# Side chains at the interface: a minibinder for a GntR family regulator

The target is a GntR family transcriptional regulator from Eubacteriales, or possibly one domain of it.

Target sequence: MDLIVTSASATPLYEQIEQQIKNMILNGELSQGAPLPSIRMLAKELRVSIITVKRAYDDLEAEGFLETAPSKGTFVAIQNMELIRNIAVAQIEEKIAEAVASSRAIKMSLDELLEIVSLLYRDMEEEAQSPSPSKAP

The site is mostly helical. It includes an acidic stretch around target D59 to E63, the loop residues G64 and N80, and a helix from E82 to E94 that mixes hydrophobic and polar side chains. The binder has 64 residues and meets this site with its second and third helices.

Starting binder sequence: GLEELLAELLKREGPEAFRFFEAQYEKLKRETAGLSPREQYRRQRAHAAVFVEYVKEVKRARAQ

Computed backbone of the complex, before any changes:
Amino acid sequence: MDLIVTSASATPLYEQIEQQIKNMILNGELSQGAPLPSIRMLAKELRVSIITVKRAYDDLEAEGFLETAPSKGTFVAIQNMELIRNIAVAQIEEKIAEAVASSRAIKMSLDELLEIVSLLYRDMEEEAQSPSPSKAP
Amino acid sequence: GLEELLAELLKREGPEAFRFFEAQYEKLKRETAGLSPREQYRRQRAHAAVFVEYVKEVKRARAQ
């Protein structure tokens, strides 16, 4: 499991870990029932505190993404994926609502806001396919 | 309503909270089946937002 965390980000380390694992589950990189590393193993690998990883795992378990069993350790929960996706979309809508409110405060048109969203989405889609070293034509 | 759902979720931990939330989601779907698709969507999104708030409360409590 390849996670990348940085102290240079404004996002707390535990949140960075949470979001990356959550995304892997939602996009299928981590299958339902797949085992996760122990808290100690992941903390060592990422060079972060055990408390940081424990918080991330606890949060993901509380959100229904992970389960822990005494004899099996921590693994991706077998959950109602429709509901899990609905919760993720609710979080996305919350962030979009904040952006909409800010845009309206400065009298940005809906069309301009949609252009911004489209450009951001397209830029991130290109980065996800691999930041191209051949950006020049 | 939704405030009561949040209060009930806060009485529970981890997978138990999610299982209770899932049961309430299935109940919501049955109770709203006669509404328009737009109203069903609105109700389901409002329900999902409660769990987002639950997670925020749990994280806030752990930060303190």

All structures and outcomes here are computed, and none has been confirmed by experiment. Each trial modifies the working design, the best so far, and is compared with it.

## Trial 1

Binder F18, in helix 2, packs against target G64, Q79, L83 and I84, while A48, in helix 3, rests on target N86. What follows from F to Q at position 18 and A to W at position 48?

Result: The pair ranks far worse and is dropped. No reliable binding pose emerges. Glutamine may suit the hydrophobic patch poorly, or tryptophan may crowd N86; the trial cannot separate the two.

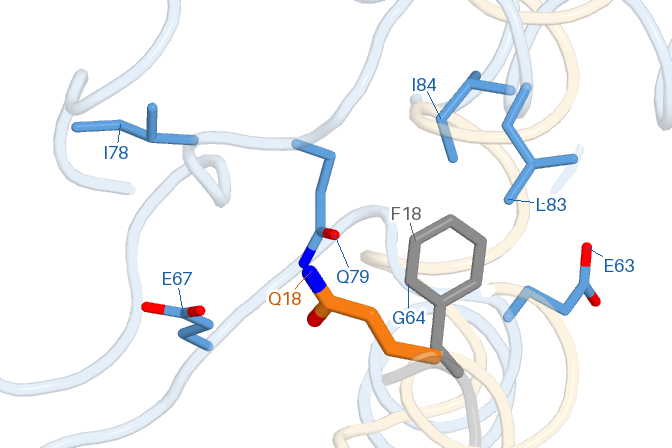
F to Q at position 18, overlaid on the earlier pose near target G64, L83 and I84, with the old side chain gray, the new one orange and target residues blue. Here and below, any dashes link polar atoms that lie close in one sampled model; some don't hold up in repeat predictions, and the text doesn't count them.

## Trial 2

In binder helix 3, R45 hydrogen-bonds to the target backbone at N86 and V89, packs on V89, A90 and E93, and forms a salt bridge with E93. Binder K56 pairs with target E94. How do R to K at position 45 and K to I at position 56 fare?

Result: The calculation strongly disfavors them and cannot place the binder with confidence. Lysine keeps the charge but lacks arginine's broad hydrogen-bonding group, and isoleucine cannot form a salt bridge. Either loss could matter.

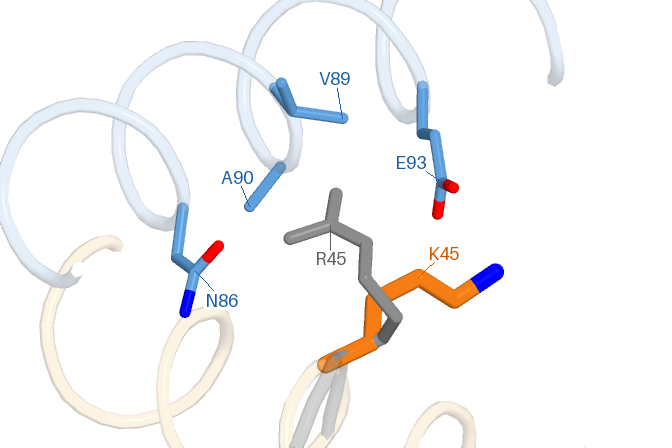
R to K at position 45, overlaid on the earlier pose beside target N86, V89, A90 and E93.

## Trial 3

Binder P15, in helix 2, lies against target E61, and R45 pairs with target E93. What about P to H at position 15 with R to D at position 45?

Result: This variant ranks far worse, its pose uncertain. Aspartate would bring a short, negative side chain toward E93, a plausible cause, though histidine may contribute.

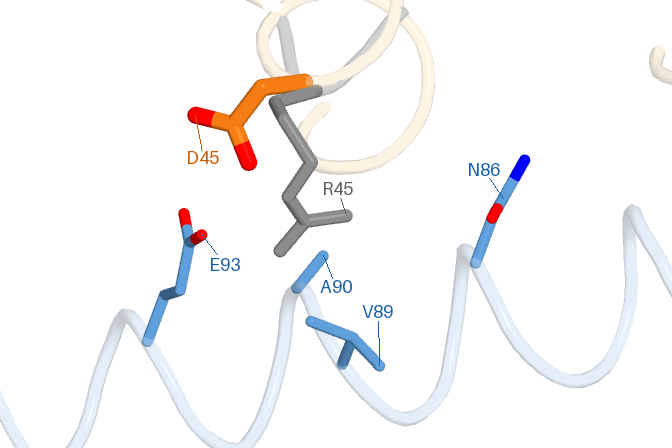
R to D at position 45, overlaid on the earlier pose near target N86, V89, A90 and E93.

## Trial 4

In binder helix 3, F51 packs on target E63 and I87, and Y54 only grazes target A62. What comes of F to K at position 51 and Y to A at position 54?

Result: The pair is disfavored, and no dependable pose is found. Lysine might seem a partner for E63, but it probably covers I87 less well than a ring does. The effect of trimming Y54 is not isolated.

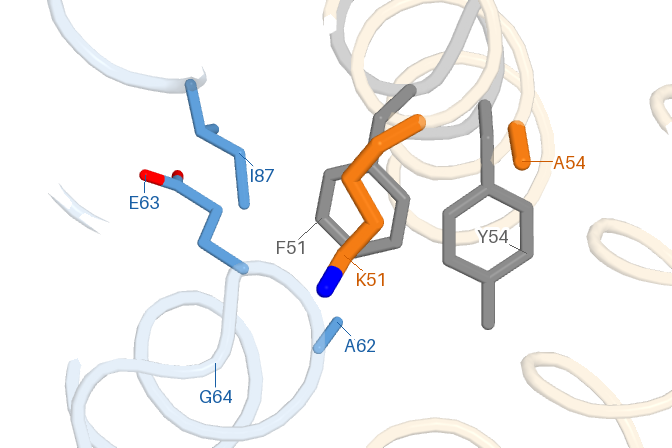
F to K at position 51 and Y to A at position 54, with target A62, E63, G64 and I87.

## Trial 5

Binder Y25, in helix 2, hydrogen-bonds to target E82 and N86 and packs on L83. Binder R62, in helix 3, touches target D58 and pairs with D59. How does the design respond to Y to R at position 25 and R to N at position 62?

Result: It ranks far worse, with no trustworthy pose. Losing the ring over L83, the charge beside D59, or both could be responsible.

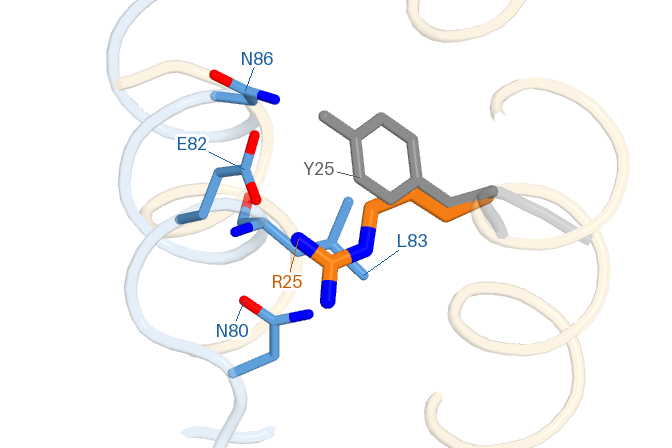
Y to R at position 25, overlaid on the earlier pose near target E82, L83 and N86.

## Trial 6

Binder E22, in helix 2, hydrogen-bonds to target N80 and packs against N80 and L83. What does E to W at position 22 do?

Result: This single replacement is strongly disfavored and leaves the pose in doubt. The large, rigid indole may not fit where the helix passes the target's N80 loop.

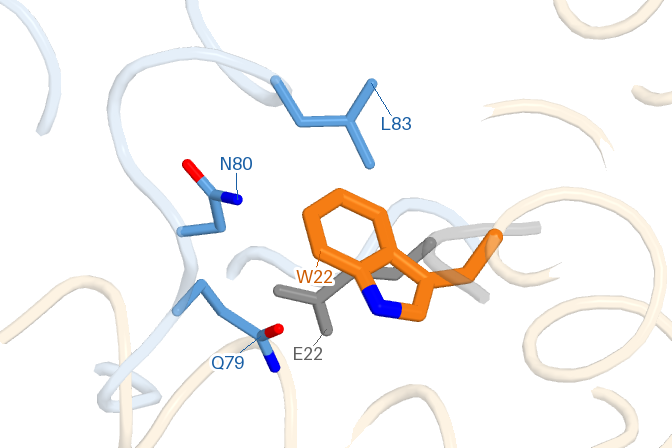
E to W at position 22, overlaid on the earlier pose beside target Q79, N80 and L83.

## Trial 7

Binder F18 reaches from target G64 across to L83 and I84. What happens with F to T at position 18 alone?

Result: The design ranks worse and has no convincing pose. This loss belongs to position 18, probably because a short, partly polar side chain cannot span the patch.

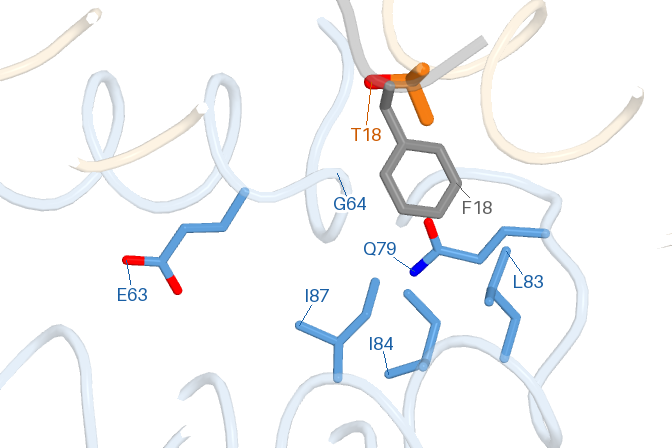
F to T at position 18, with target E63, G64, L83 and I84.

## Trial 8

Binder E13 sits in the loop before helix 2 and makes no lasting contact with the target. Does E to G at position 13 matter?

Result: The calculation favors it, and G13 enters the working design. Glycine makes no steady contact either, and binder E22 stops packing on target N80, so the contacts do not explain the gain. Glycine may ease the turn, or removing a negative charge may suit this acidic site.

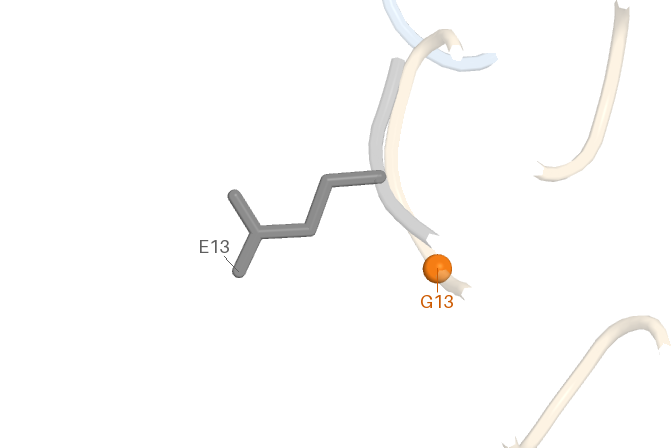
E to G at position 13, with no target residue close enough to be drawn.

## Trial 9

In binder helix 3, A48 now packs on target N86 and I87, and A49 brushes target A90. How do A to V at position 48 and A to L at position 49 compare?

Result: They rank worse and are set aside. V48 keeps the same partners and L49 reaches target E94. However, binder F21 loses target I87, and binder Y25 loses its packing and hydrogen bond with target E82. The extra bulk may push helix 2 away from the target.

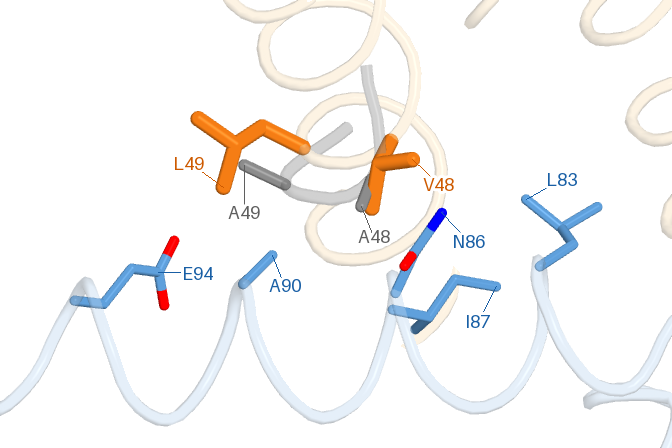
A to V at position 48 and A to L at position 49, with target N86, I87, A90 and E94.

## Trial 10

Binder F18 packs on target E63, G64, L83 and I84. Binder K59, in helix 3, forms salt bridges with target E18 and E63 but also lies near the positive K22. What is the effect of F to Y at position 18 and K to L at position 59?

Result: The pair is heavily disfavored, and the binder's placement becomes unreliable. The added hydroxyl may be awkward to bury, while leucine gives up the salt bridges. Neither can be blamed alone.

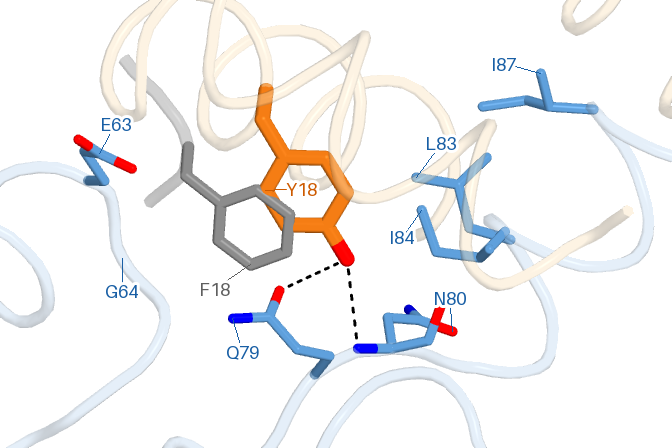
F to Y at position 18, with target E63, G64, L83 and I84.

## Trial 11

Binder E26, in helix 2, hydrogen-bonds to target N80, and V55, in helix 3, packs on target E63. Where do E to P at position 26 and V to E at position 55 leave the design?

Result: It ranks worse. P26 has no steady target contact, and proline tends to disrupt helices. Binder E55 gains a hydrogen bond to target Q91 but still lies against E63, now as a like charge. Binder K59 moves away from target K22 and loses its bridge to E63. Repulsion and helix strain are both plausible costs.

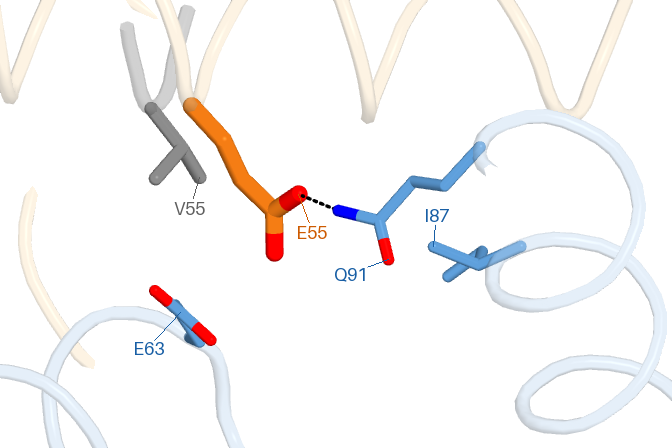
V to E at position 55, with target E63, I87 and Q91.

## Trial 12

Binder E22 hydrogen-bonds to the backbone of target N80 and packs on L83, which binder H47, in helix 3, only skims. What do E to A at position 22 and H to F at position 47 bring?

Result: The pair is favored, and both replacements join the working design. A22 touches N80 and L83 lightly, F47 has no lasting target contact, and binder Y41 loses its hydrogen bond to target E93. The contacts offer no explanation. Alanine may fit more easily, or phenylalanine may improve the binder's own packing.

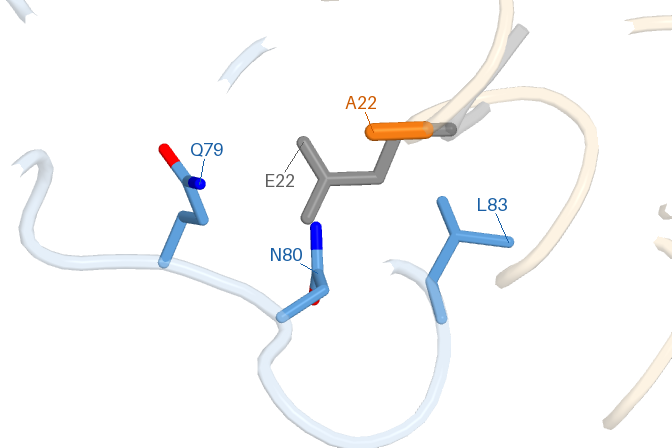
E to A at position 22, with target Q79, N80 and L83.

## Trial 13

Binder A22 sits at the edge of contact with target N80 and L83. How does A to T at position 22 rank?

Result: It ranks worse, so alanine stays. Threonine packs on L83, yet the fuller contact brings no benefit. Its branched side chain suits a helix less well and, like tryptophan, may crowd this spot.

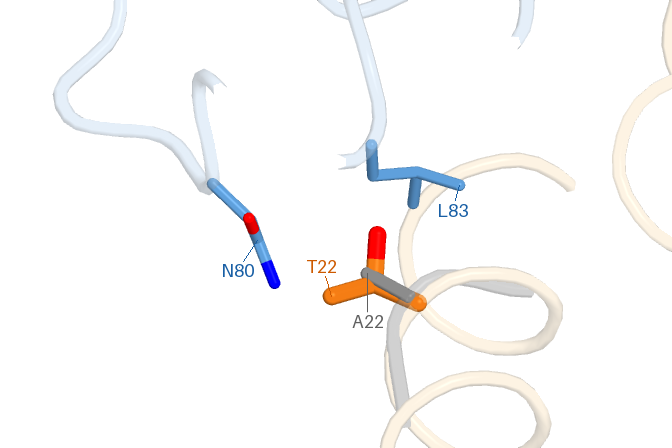
A to T at position 22, with target N80 and L83.

## Trial 14

Binder F18 covers target E63, G64, Q79, L83 and I84, and V55 rests on target E63. What follows from F to S at position 18 and V to L at position 55?

Result: The calculation strongly disfavors the pair. S18 merely grazes G64, while L55 still packs on E63. Binder A48 loses target I87, and binder K59 loses its bridge to target E18. The uncovered patch at position 18 is the likelier cause, given the threonine result there.

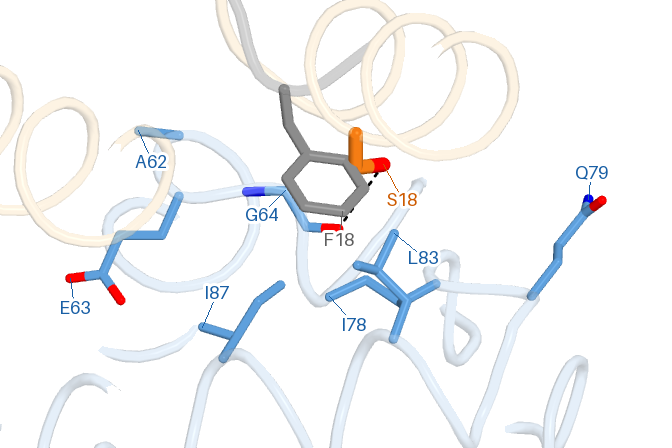
F to S at position 18, with target E63, G64, Q79 and L83.

## Trial 15

Binder F18 and A22 lie a helical turn apart, the first packed on target L83 and its neighbors, the second just reaching N80 and L83. What about F to V at position 18 with A to G at position 22?

Result: This variant ranks far worse. V18 packs only on G64, and G22 scarcely reaches L83. Binder Y41 regains its bond to target E93, while binder R45 loses target A90. A hydrophobic side chain at position 18 apparently needs reach too, though glycine may also loosen the helix.

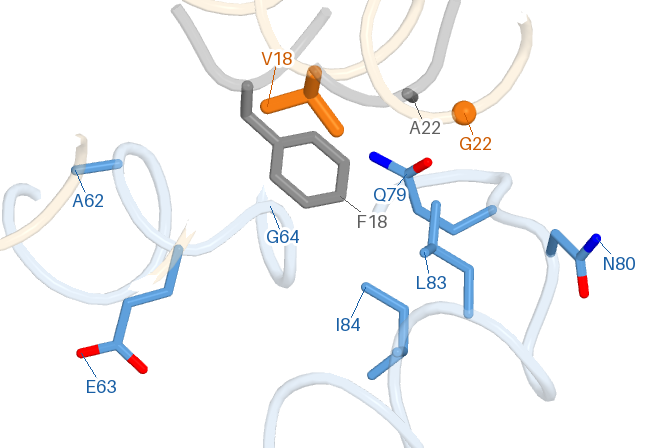
F to V at position 18 and A to G at position 22, with target G64, N80, L83 and I84.

## Trial 16

Binder Y25 hydrogen-bonds to target E82 and N86 and packs on L83, while L35, in a binder loop, has no steady target contact. How do Y to F at position 25 and L to Y at position 35 fare?

Result: They rank better and are both kept. F25 gives up the hydrogen bonds and packs on E82 and L83. Y35 makes no lasting target contact, and binder Y41 again bonds to target E93. The ring at position 25 seems to matter more than its hydroxyl, though the gain cannot be assigned to either replacement.

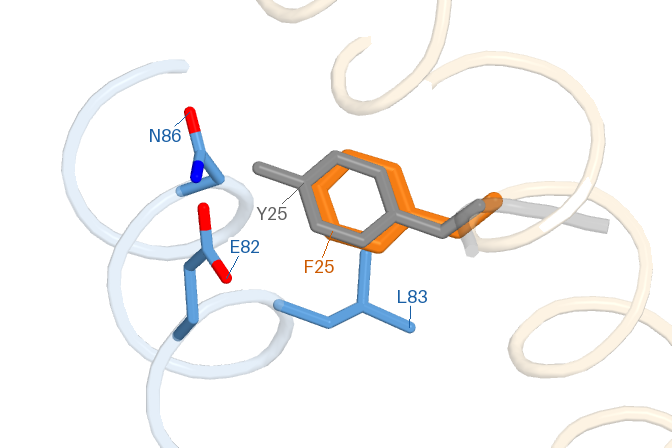
Y to F at position 25, with target E82, L83 and N86.

## The final design

The design from trial 16 is the best overall, carrying G13, A22, F25, Y35 and F47. It ranks far better than the start, and its interface is predicted with confidence.

Final binder sequence: GLEELLAELLKRGGPEAFRFFAAQFEKLKRETAGYSPREQYRRQRAFAAVFVEYVKEVKRARAQ

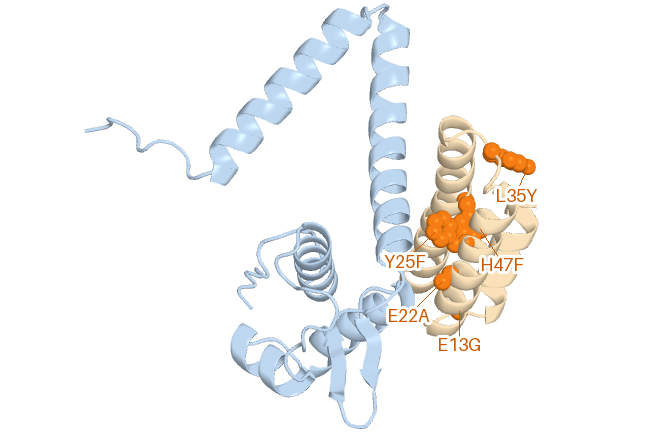
The whole final complex, with the target pale blue, the binder pale orange and the side chains that differ from the start as orange spheres.

## What this target wants

The predictions favor an aromatic center. Binder F18, F21, F25 and F51 together cover target L83, I84 and I87 and extend to E63 and G64. The evidence is clearest for F18: every variant replacing it ranks lower, including threonine alone. Small side chains appear to suit the spaces alongside, with alanine preferred at binder position 22 and, less certainly, at 48 and 49.

Around this center, the favored designs meet target acids with positive side chains: binder K29 with E82, R45 with E93, K56 with E94, K59 with E18 and R62 with D59. R45 also packs along the target helix. These residues are changed only in paired trials, or not at all, so their individual worth is uncertain.

The calculations argue against shrinking F18 or putting tryptophan or threonine at binder position 22. More tentatively, they discourage acids facing target E63 or E93, proline in the middle of helix 2, and trading the ring at position 25 or 51 for a charge. Extra hydrogen bonds and contacts do not by themselves earn a better predicted interface.